The starting design is an 84-residue helical minibinder that lays its first two helices against a mostly helical surface of its target, an ArsR family transcriptional regulator from Burkholderiaceae. All structures and outcomes described here come from a structural model, so they are plausible predictions that no measurement has confirmed.

Target sequence: MTTLDSKLAVKALAALAHETRLAVFRLLVTAGRSGMSPGAIAEKLGLPAPTLSFHLKELAHAELIEGKSQGRFIIYCASYDHMQTLMDFLMENCCAAEQAEQCGCATNETEA

Starting design: SHSVREKVSMLRAAMILLEAFAQMNKKNPKKIKEKLEELEGLVNSFVERVLNDPNASEEDKQMVRDLKKNFEDLKKMVKKILAQ

Binder helix 1 supplies most of the nonpolar contact. Its L17, A20 and F21 cover a patch that includes target F25, V29, M83 and M87, while its M10 and L11 rest against target C94. Binder E19 forms a salt bridge with target R26, and N25, in the loop after the helix, hydrogen bonds to target Y80. Binder helix 2 sets E38, L39 and L42 around target M91, and its K35 and R49 pair with the target's acidic D88, E98 and E101.

The first design makes the binder changes L11E and K31S, and the calculation disfavors it. Binder L11 originally lies against target C94, while K31 only grazes target Q84. The variant cannot be placed on the target with confidence, so its contacts are unknown. Putting a charge at a nonpolar contact is a plausible cost, but the two changes are not separated. The starting design remains the running best.

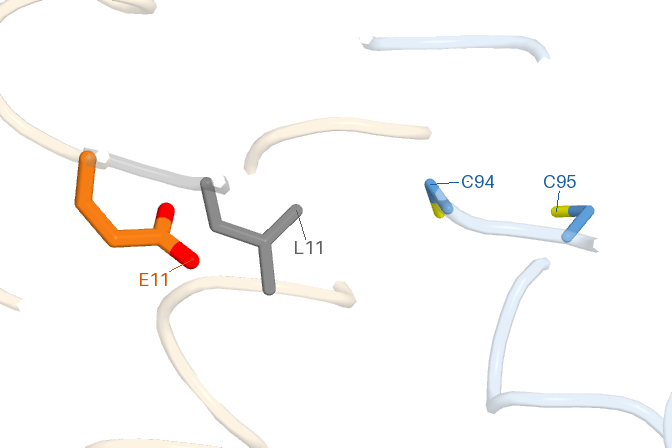
L11E beside target C94 and C95, with the old side chain in gray, the new one in orange and target residues in blue. In every panel, a dashed line is a polar contact in that particular model; only those that persist from model to model count as bonds in the text.

A13G, in helix 1, is favored by the calculation and becomes the running best. The alanine sits against target L13, whereas the glycine only brushes target L13 and L90. Added contact therefore does not explain the gain. Glycine usually costs a helix some stability, but removing the methyl group may let this one settle more comfortably on the target.

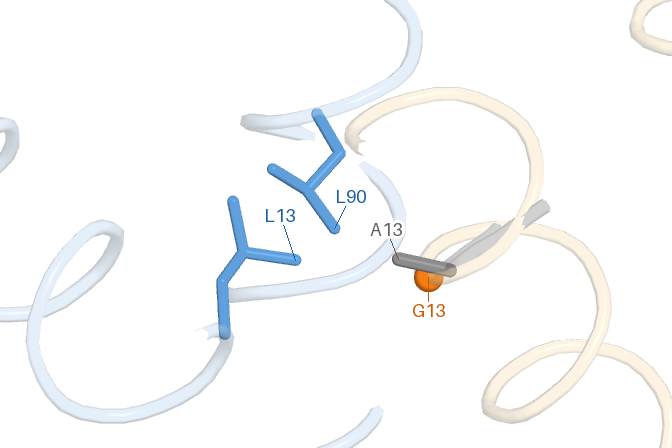
A13G with target L13 and L90.

With S45K and R49Q in helix 2, the calculation is essentially indifferent, and the running best stays. Binder S45 touches target E98 and R49 forms a salt bridge to it, while neither replacement holds a lasting contact. This suggests that the bridge adds little in this setting, although the two changes could offset each other.

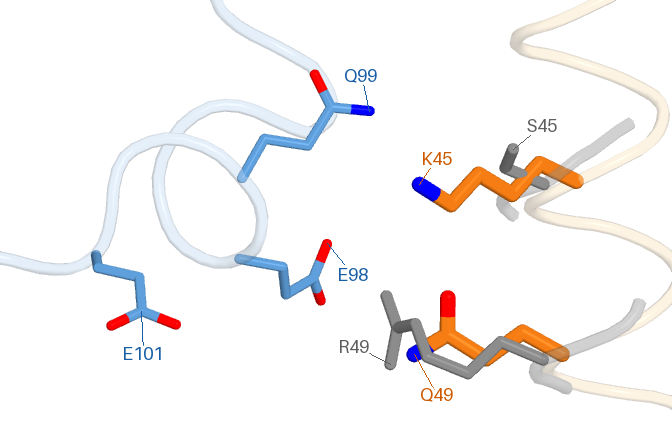
R49Q and S45K near target E98, Q99 and E101.

Pairing A20Q with L42P gives a design that is strongly disfavored. The glutamine keeps the alanine's neighbors, target F25, V29 and M83, and adds R26. The proline trades the leucine's contacts with target M91 and Q99 for C95 and E98. Elsewhere, binder I16 leaves target F25 and binder E38 leaves target M91. Crowding at position 20 and a proline distorting helix 2 are both reasonable explanations.

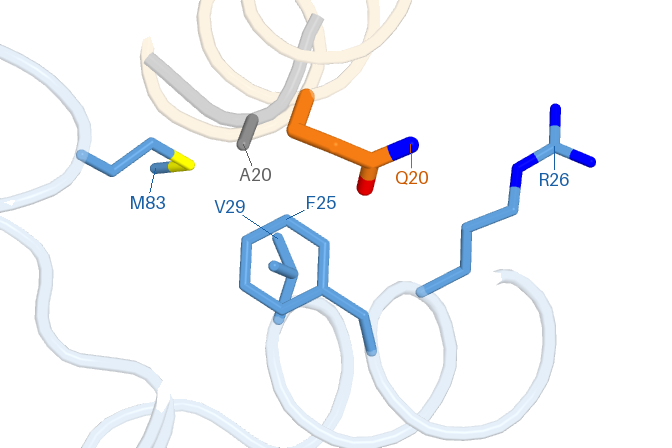
A20Q among target F25, R26, V29 and M83.

The calculation favors the next design, E38R with N70D, and both changes are carried forward. Binder position 38 lies against target M91 before and after, and position 70, in helix 3, makes no lasting contact either way. The new contacts appear elsewhere, between binder A14 and target L90 and between binder F21 and target Y80. A positive side chain may suit this acidic stretch of the target better than glutamate does, though neither change is tested alone.

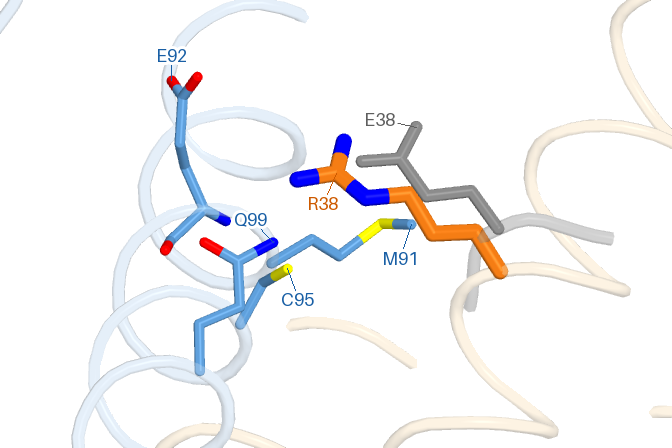
E38R with target M91, E92, C95 and Q99.

L17A and F46L together are heavily disfavored. Binder L17 reaches into a hydrophobic cluster of target F25, M83, L86 and M87, of which alanine retains only M87. The hydrogen bond from binder N25 to target Y80 also disappears. Position 46 merely skims target E98 with either side chain, so the space left by the leucine is the likelier cause.

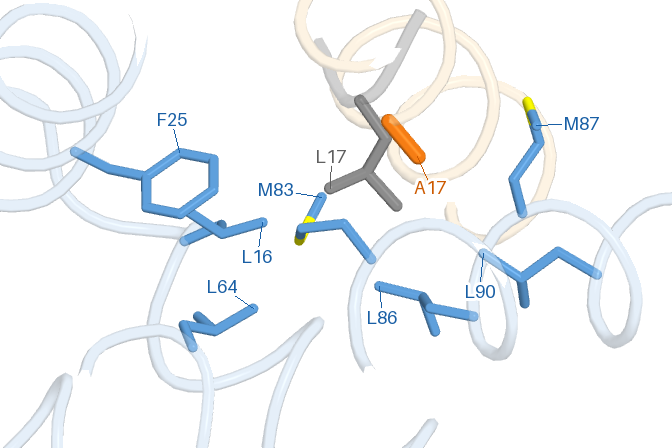
L17A and its target surroundings, including F25, M83, L86 and M87.

A design carrying A14K and N25S is disfavored by a wide margin. In the running best, binder A14 sits against target L90, and N25 both touches and hydrogen bonds to target Y80. The model finds no reliable placement for the variant. A long, charged lysine may not fit the alanine's nonpolar site, and serine may be too short to reach the tyrosine.

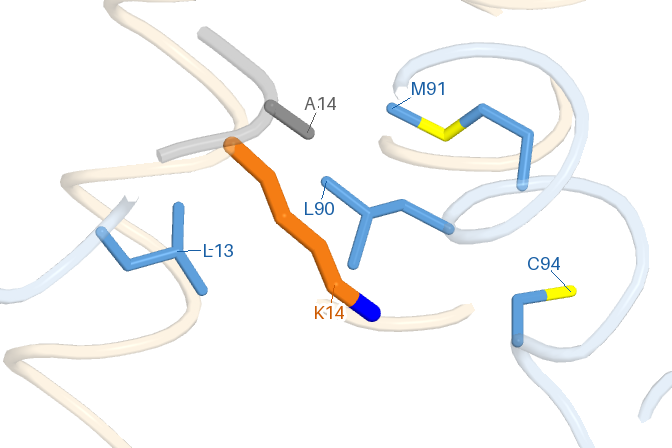
A14K near target L13, L90, M91 and C94.

The calculation strongly disfavors the combination of S9D, F21H, K31G and R49K. Histidine at binder position 21 keeps target Y80 and M87 but loses Q84, and lysine at 49 keeps the salt bridge to target E98 but loses the one to E101. Position 31 gives up a faint touch on target Q84, while position 9 still grazes target L13. These losses look modest for so large a drop. A more polar ring in a hydrophobic site and a glycine in helix 2 may add to the cost.

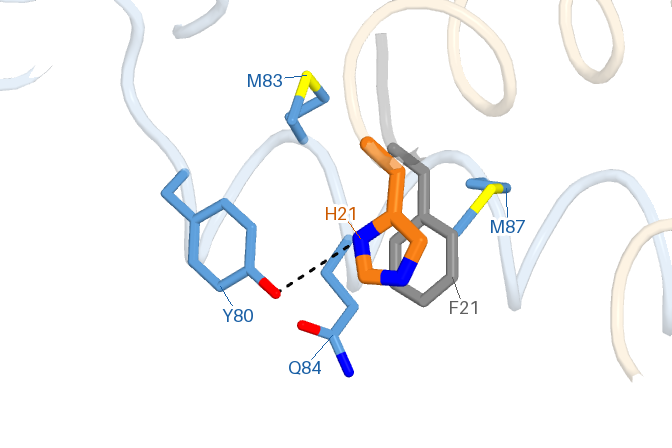
F21H with target Y80, M83, Q84 and M87.

The combination of F21I, K31L, S45K and K69E is favored, making it the new running best. Isoleucine keeps the phenylalanine's contacts with target Y80, Q84 and M87 and adds M83. Binder K45 extends along target E98 to Q102, L31 lightly touches target Y80 and Q84, and E69 has no stable partner on the target. Binder M24 also gains target A78 and binder R38 forms a salt bridge with target E92, although L17 loses target F25. A better fit of the branched side chain at 21 is plausible, but the credit belongs to the set.

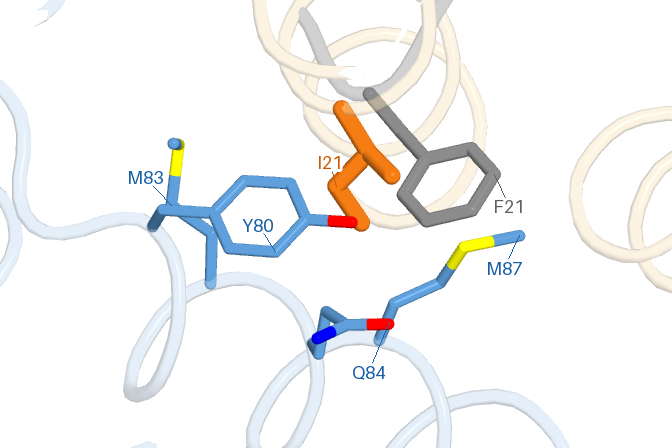
F21I with target Y80, M83, Q84 and M87.

On its own, L42S is strongly disfavored by the calculation. The leucine lies against target M91 and Q99, whereas serine hardly reaches M91, and binder I16 also loses its contact with target L16. Because this is a single change, it shows that position 42 matters, probably because helix 2 needs a well-shaped nonpolar side chain to cover the target methionine.

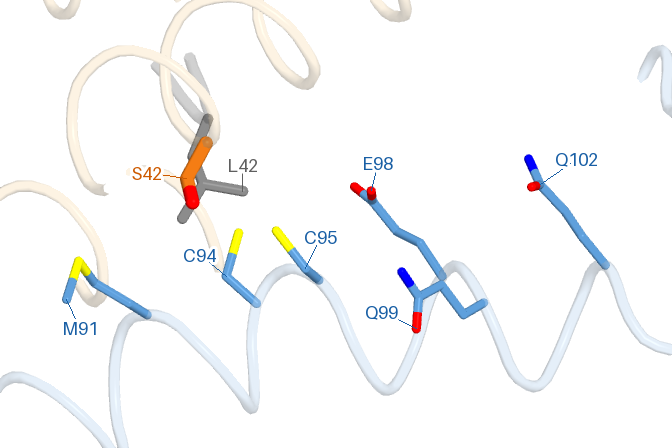
L42S and nearby target residues, including M91, C95 and Q99.

Changing two helix 1 leucines, L11V and L18V, is disfavored. Binder V11 keeps target C94 but no longer reaches C95, and V18 still meets target M87. Valine is shorter than leucine and less suited to a helix, so either reduced contact or a less stable helix 1 could be responsible.

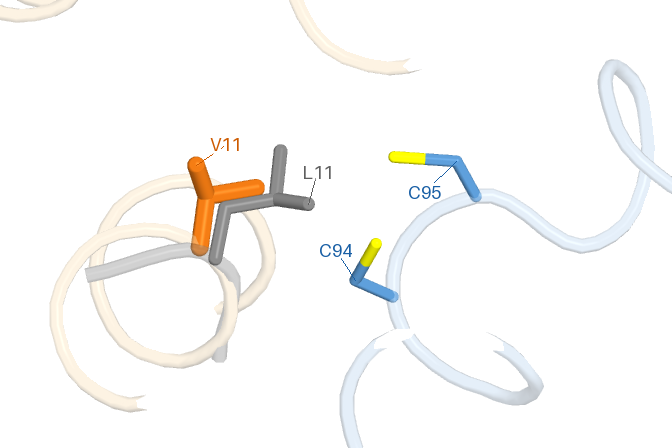
L11V beside target C94 and C95.

The next design combines A20G, L31I, K35F and L39A, and the calculation disfavors it heavily. Beforehand, binder A20 nestles among target F25, V29 and M83, and L31 skims target Y80 and Q84. Binder K35 lies along target M87 and pairs with D88, while L39 covers target M91. The variant has no dependable bound arrangement. Trimming two nonpolar side chains while removing a salt bridge partner could explain that, but no single change can be blamed.

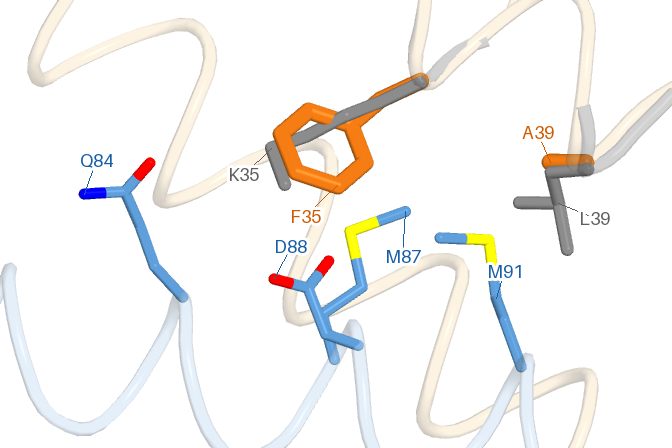
K35F and L39A, laid onto the earlier design's pose, with target Q84, M87, D88 and M91.

A20V alone is sharply disfavored. Although larger than alanine, valine touches only target F25 and loses V29 and M83. The effects spread along the interface: binder M24 shifts from target A78 to M83, binder M10 leaves target C94, and the bridge from binder R38 to target E92 breaks. The likely reading is that alanine fits this site closely and a branched side chain props the helix out of position. That agrees with the designs containing glutamine or glycine here.

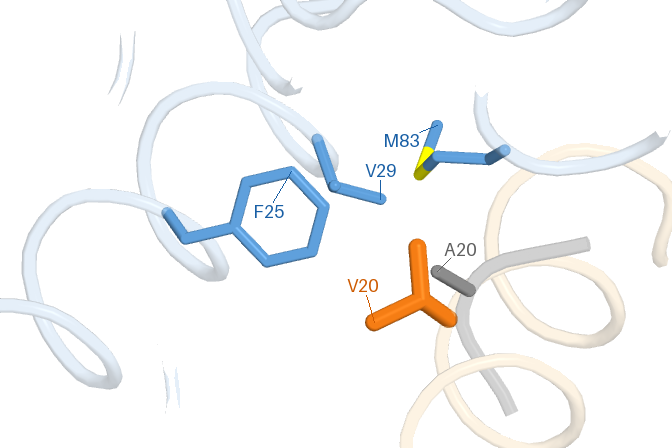
A20V among target F25, V29 and M83.

Together, M10L, L42I, K45E and R49E are strongly disfavored by the calculation. Leucine at binder position 10 keeps target C94 but exchanges L90 and N93 for L13, and isoleucine at 42 is left with a glancing contact on target M91. Neither new glutamate engages the target, so the contacts of positions 45 and 49 with target E98, E101 and Q102 are gone. Charge repulsion and poorer nonpolar fit may both contribute.

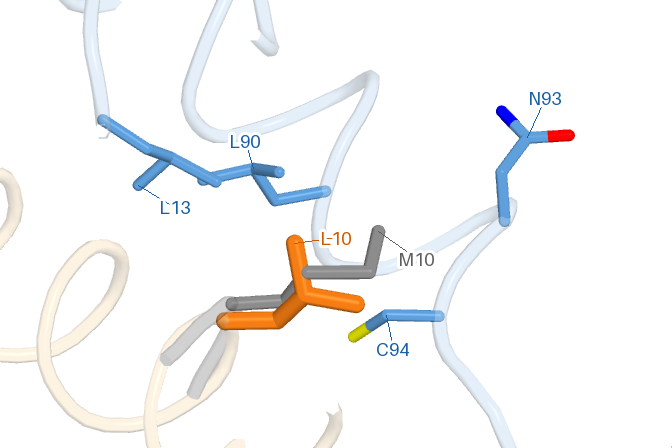
M10L with target L13, L90, N93 and C94.

The calculation disfavors M10T with L42Y. Threonine retains target L90 and C94 but loses N93, while tyrosine stays on target M91 and loses Q99. Binder R38 also gives up its bridge to target E92. The drop is smaller than with L42S, perhaps because an aromatic ring still covers the methionine that serine can hardly reach.

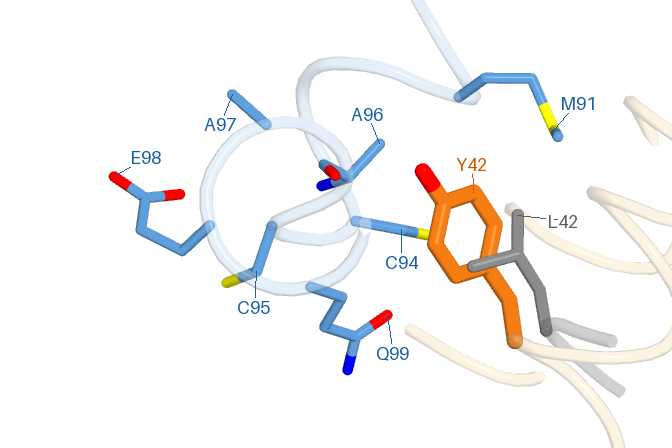
L42Y near target M91 and the stretch from C94 to Q99.

A design with G13L, I16M, K35N and K45H is disfavored by a large margin. The new leucine presses against target L16 and L90, and the methionine meets target L22, F25 and R26 in place of L16. The asparagine swaps the salt bridge with target D88 for a hydrogen bond to Q84, and the histidine keeps target E98 but not Q102. Meanwhile, binder A20, M24 and R38 lose target F25, V29 and E92, respectively. Extra bulk may displace helix 1, which would fit the earlier preference for glycine at 13, but the lost charge pairs could matter as well.

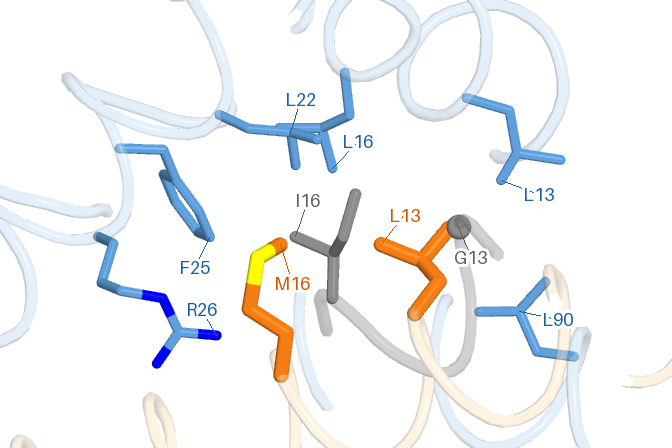
I16M and G13L with target L13, L16, L22, F25, R26 and L90.

I21W with F46H is strongly disfavored. Tryptophan adds hydrogen bonds to target Y80 and Q84 but loses the isoleucine's contact with M83, and binder M24 comes away from target A78. Histidine at 46 does not maintain the phenylalanine's contact with target E98. The large ring at 21 may fit less well despite its hydrogen bonds, though its effect cannot be separated from that of F46H.

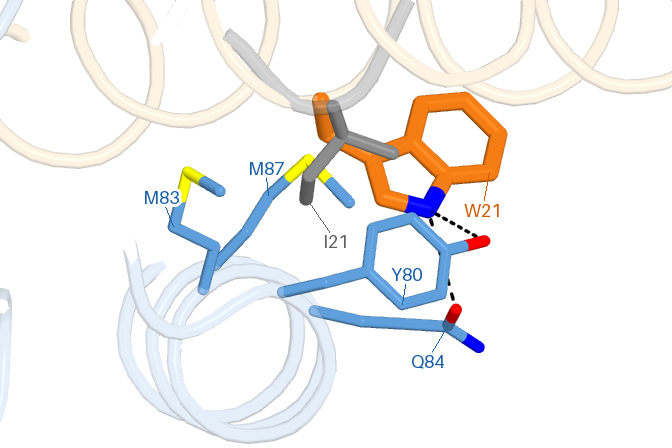
I21W with target Y80, M83, Q84 and M87.

The single change M10E is disfavored by the calculation. Methionine lies across target L90, N93 and C94, whereas glutamate only skims these residues and target L13. A new contact between binder L42 and target C94 does not make up the difference. The site appears to prefer a long, flexible, nonpolar side chain, consistent with the designs that put leucine or threonine there.

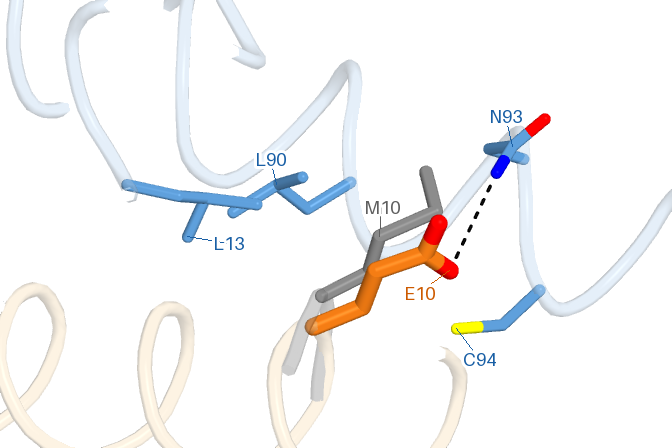
M10E with target L13, L90, N93 and C94.

The best design overall is the one that adds F21I, K31L, S45K and K69E to the earlier A13G, E38R and N70D. The calculation strongly favors it over the starting design, and its interface is predicted with confidence.

Final design: SHSVREKVSMLRGAMILLEAIAQMNKKNPKLIKEKLERLEGLVNKFVERVLNDPNASEEDKQMVRDLKEDFEDLKKMVKKILAQ

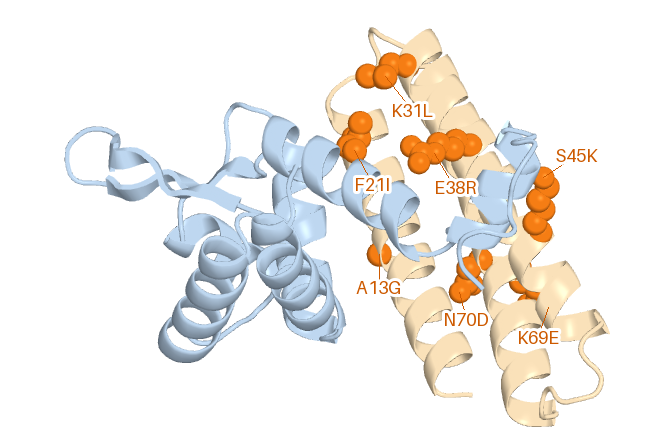
The whole final complex, with the target in pale blue, the binder in pale orange and the side chains that differ from the start as orange spheres.

For this target, the predictions favor a closely fitted nonpolar face on binder helix 1. At its center are leucine at 17, alanine at 20 and isoleucine at 21, which together cover target F25, V29, Y80, M83, L86 and M87. Binder M10 and L11 cover the region around target C94, and binder M24 and N25 meet target Y80 at the other end. On helix 2, leucine at 42 and its neighbor L39 cover target M91. Positive side chains at binder positions 35, 38, 45 and 49 complement target D88, E92, E98 and E101, although the evidence for these charges comes only from combined changes, and one design loses the R49 bridge at no clear cost.

The firmest predicted preferences come from single changes in the binder: glycine over alanine at 13, alanine over valine at 20, leucine over serine at 42 and methionine over glutamate at 10. The combined changes also argue, less directly, against shortening the leucines at 11, 17 and 39, placing charges at 11 or 14, putting histidine or tryptophan at 21, and facing the target's glutamates with acidic residues. Above all, the predictions favor keeping positions 13 and 20 small and the main nonpolar contacts filled, since a larger side chain can gain contacts of its own while the design as a whole fares worse.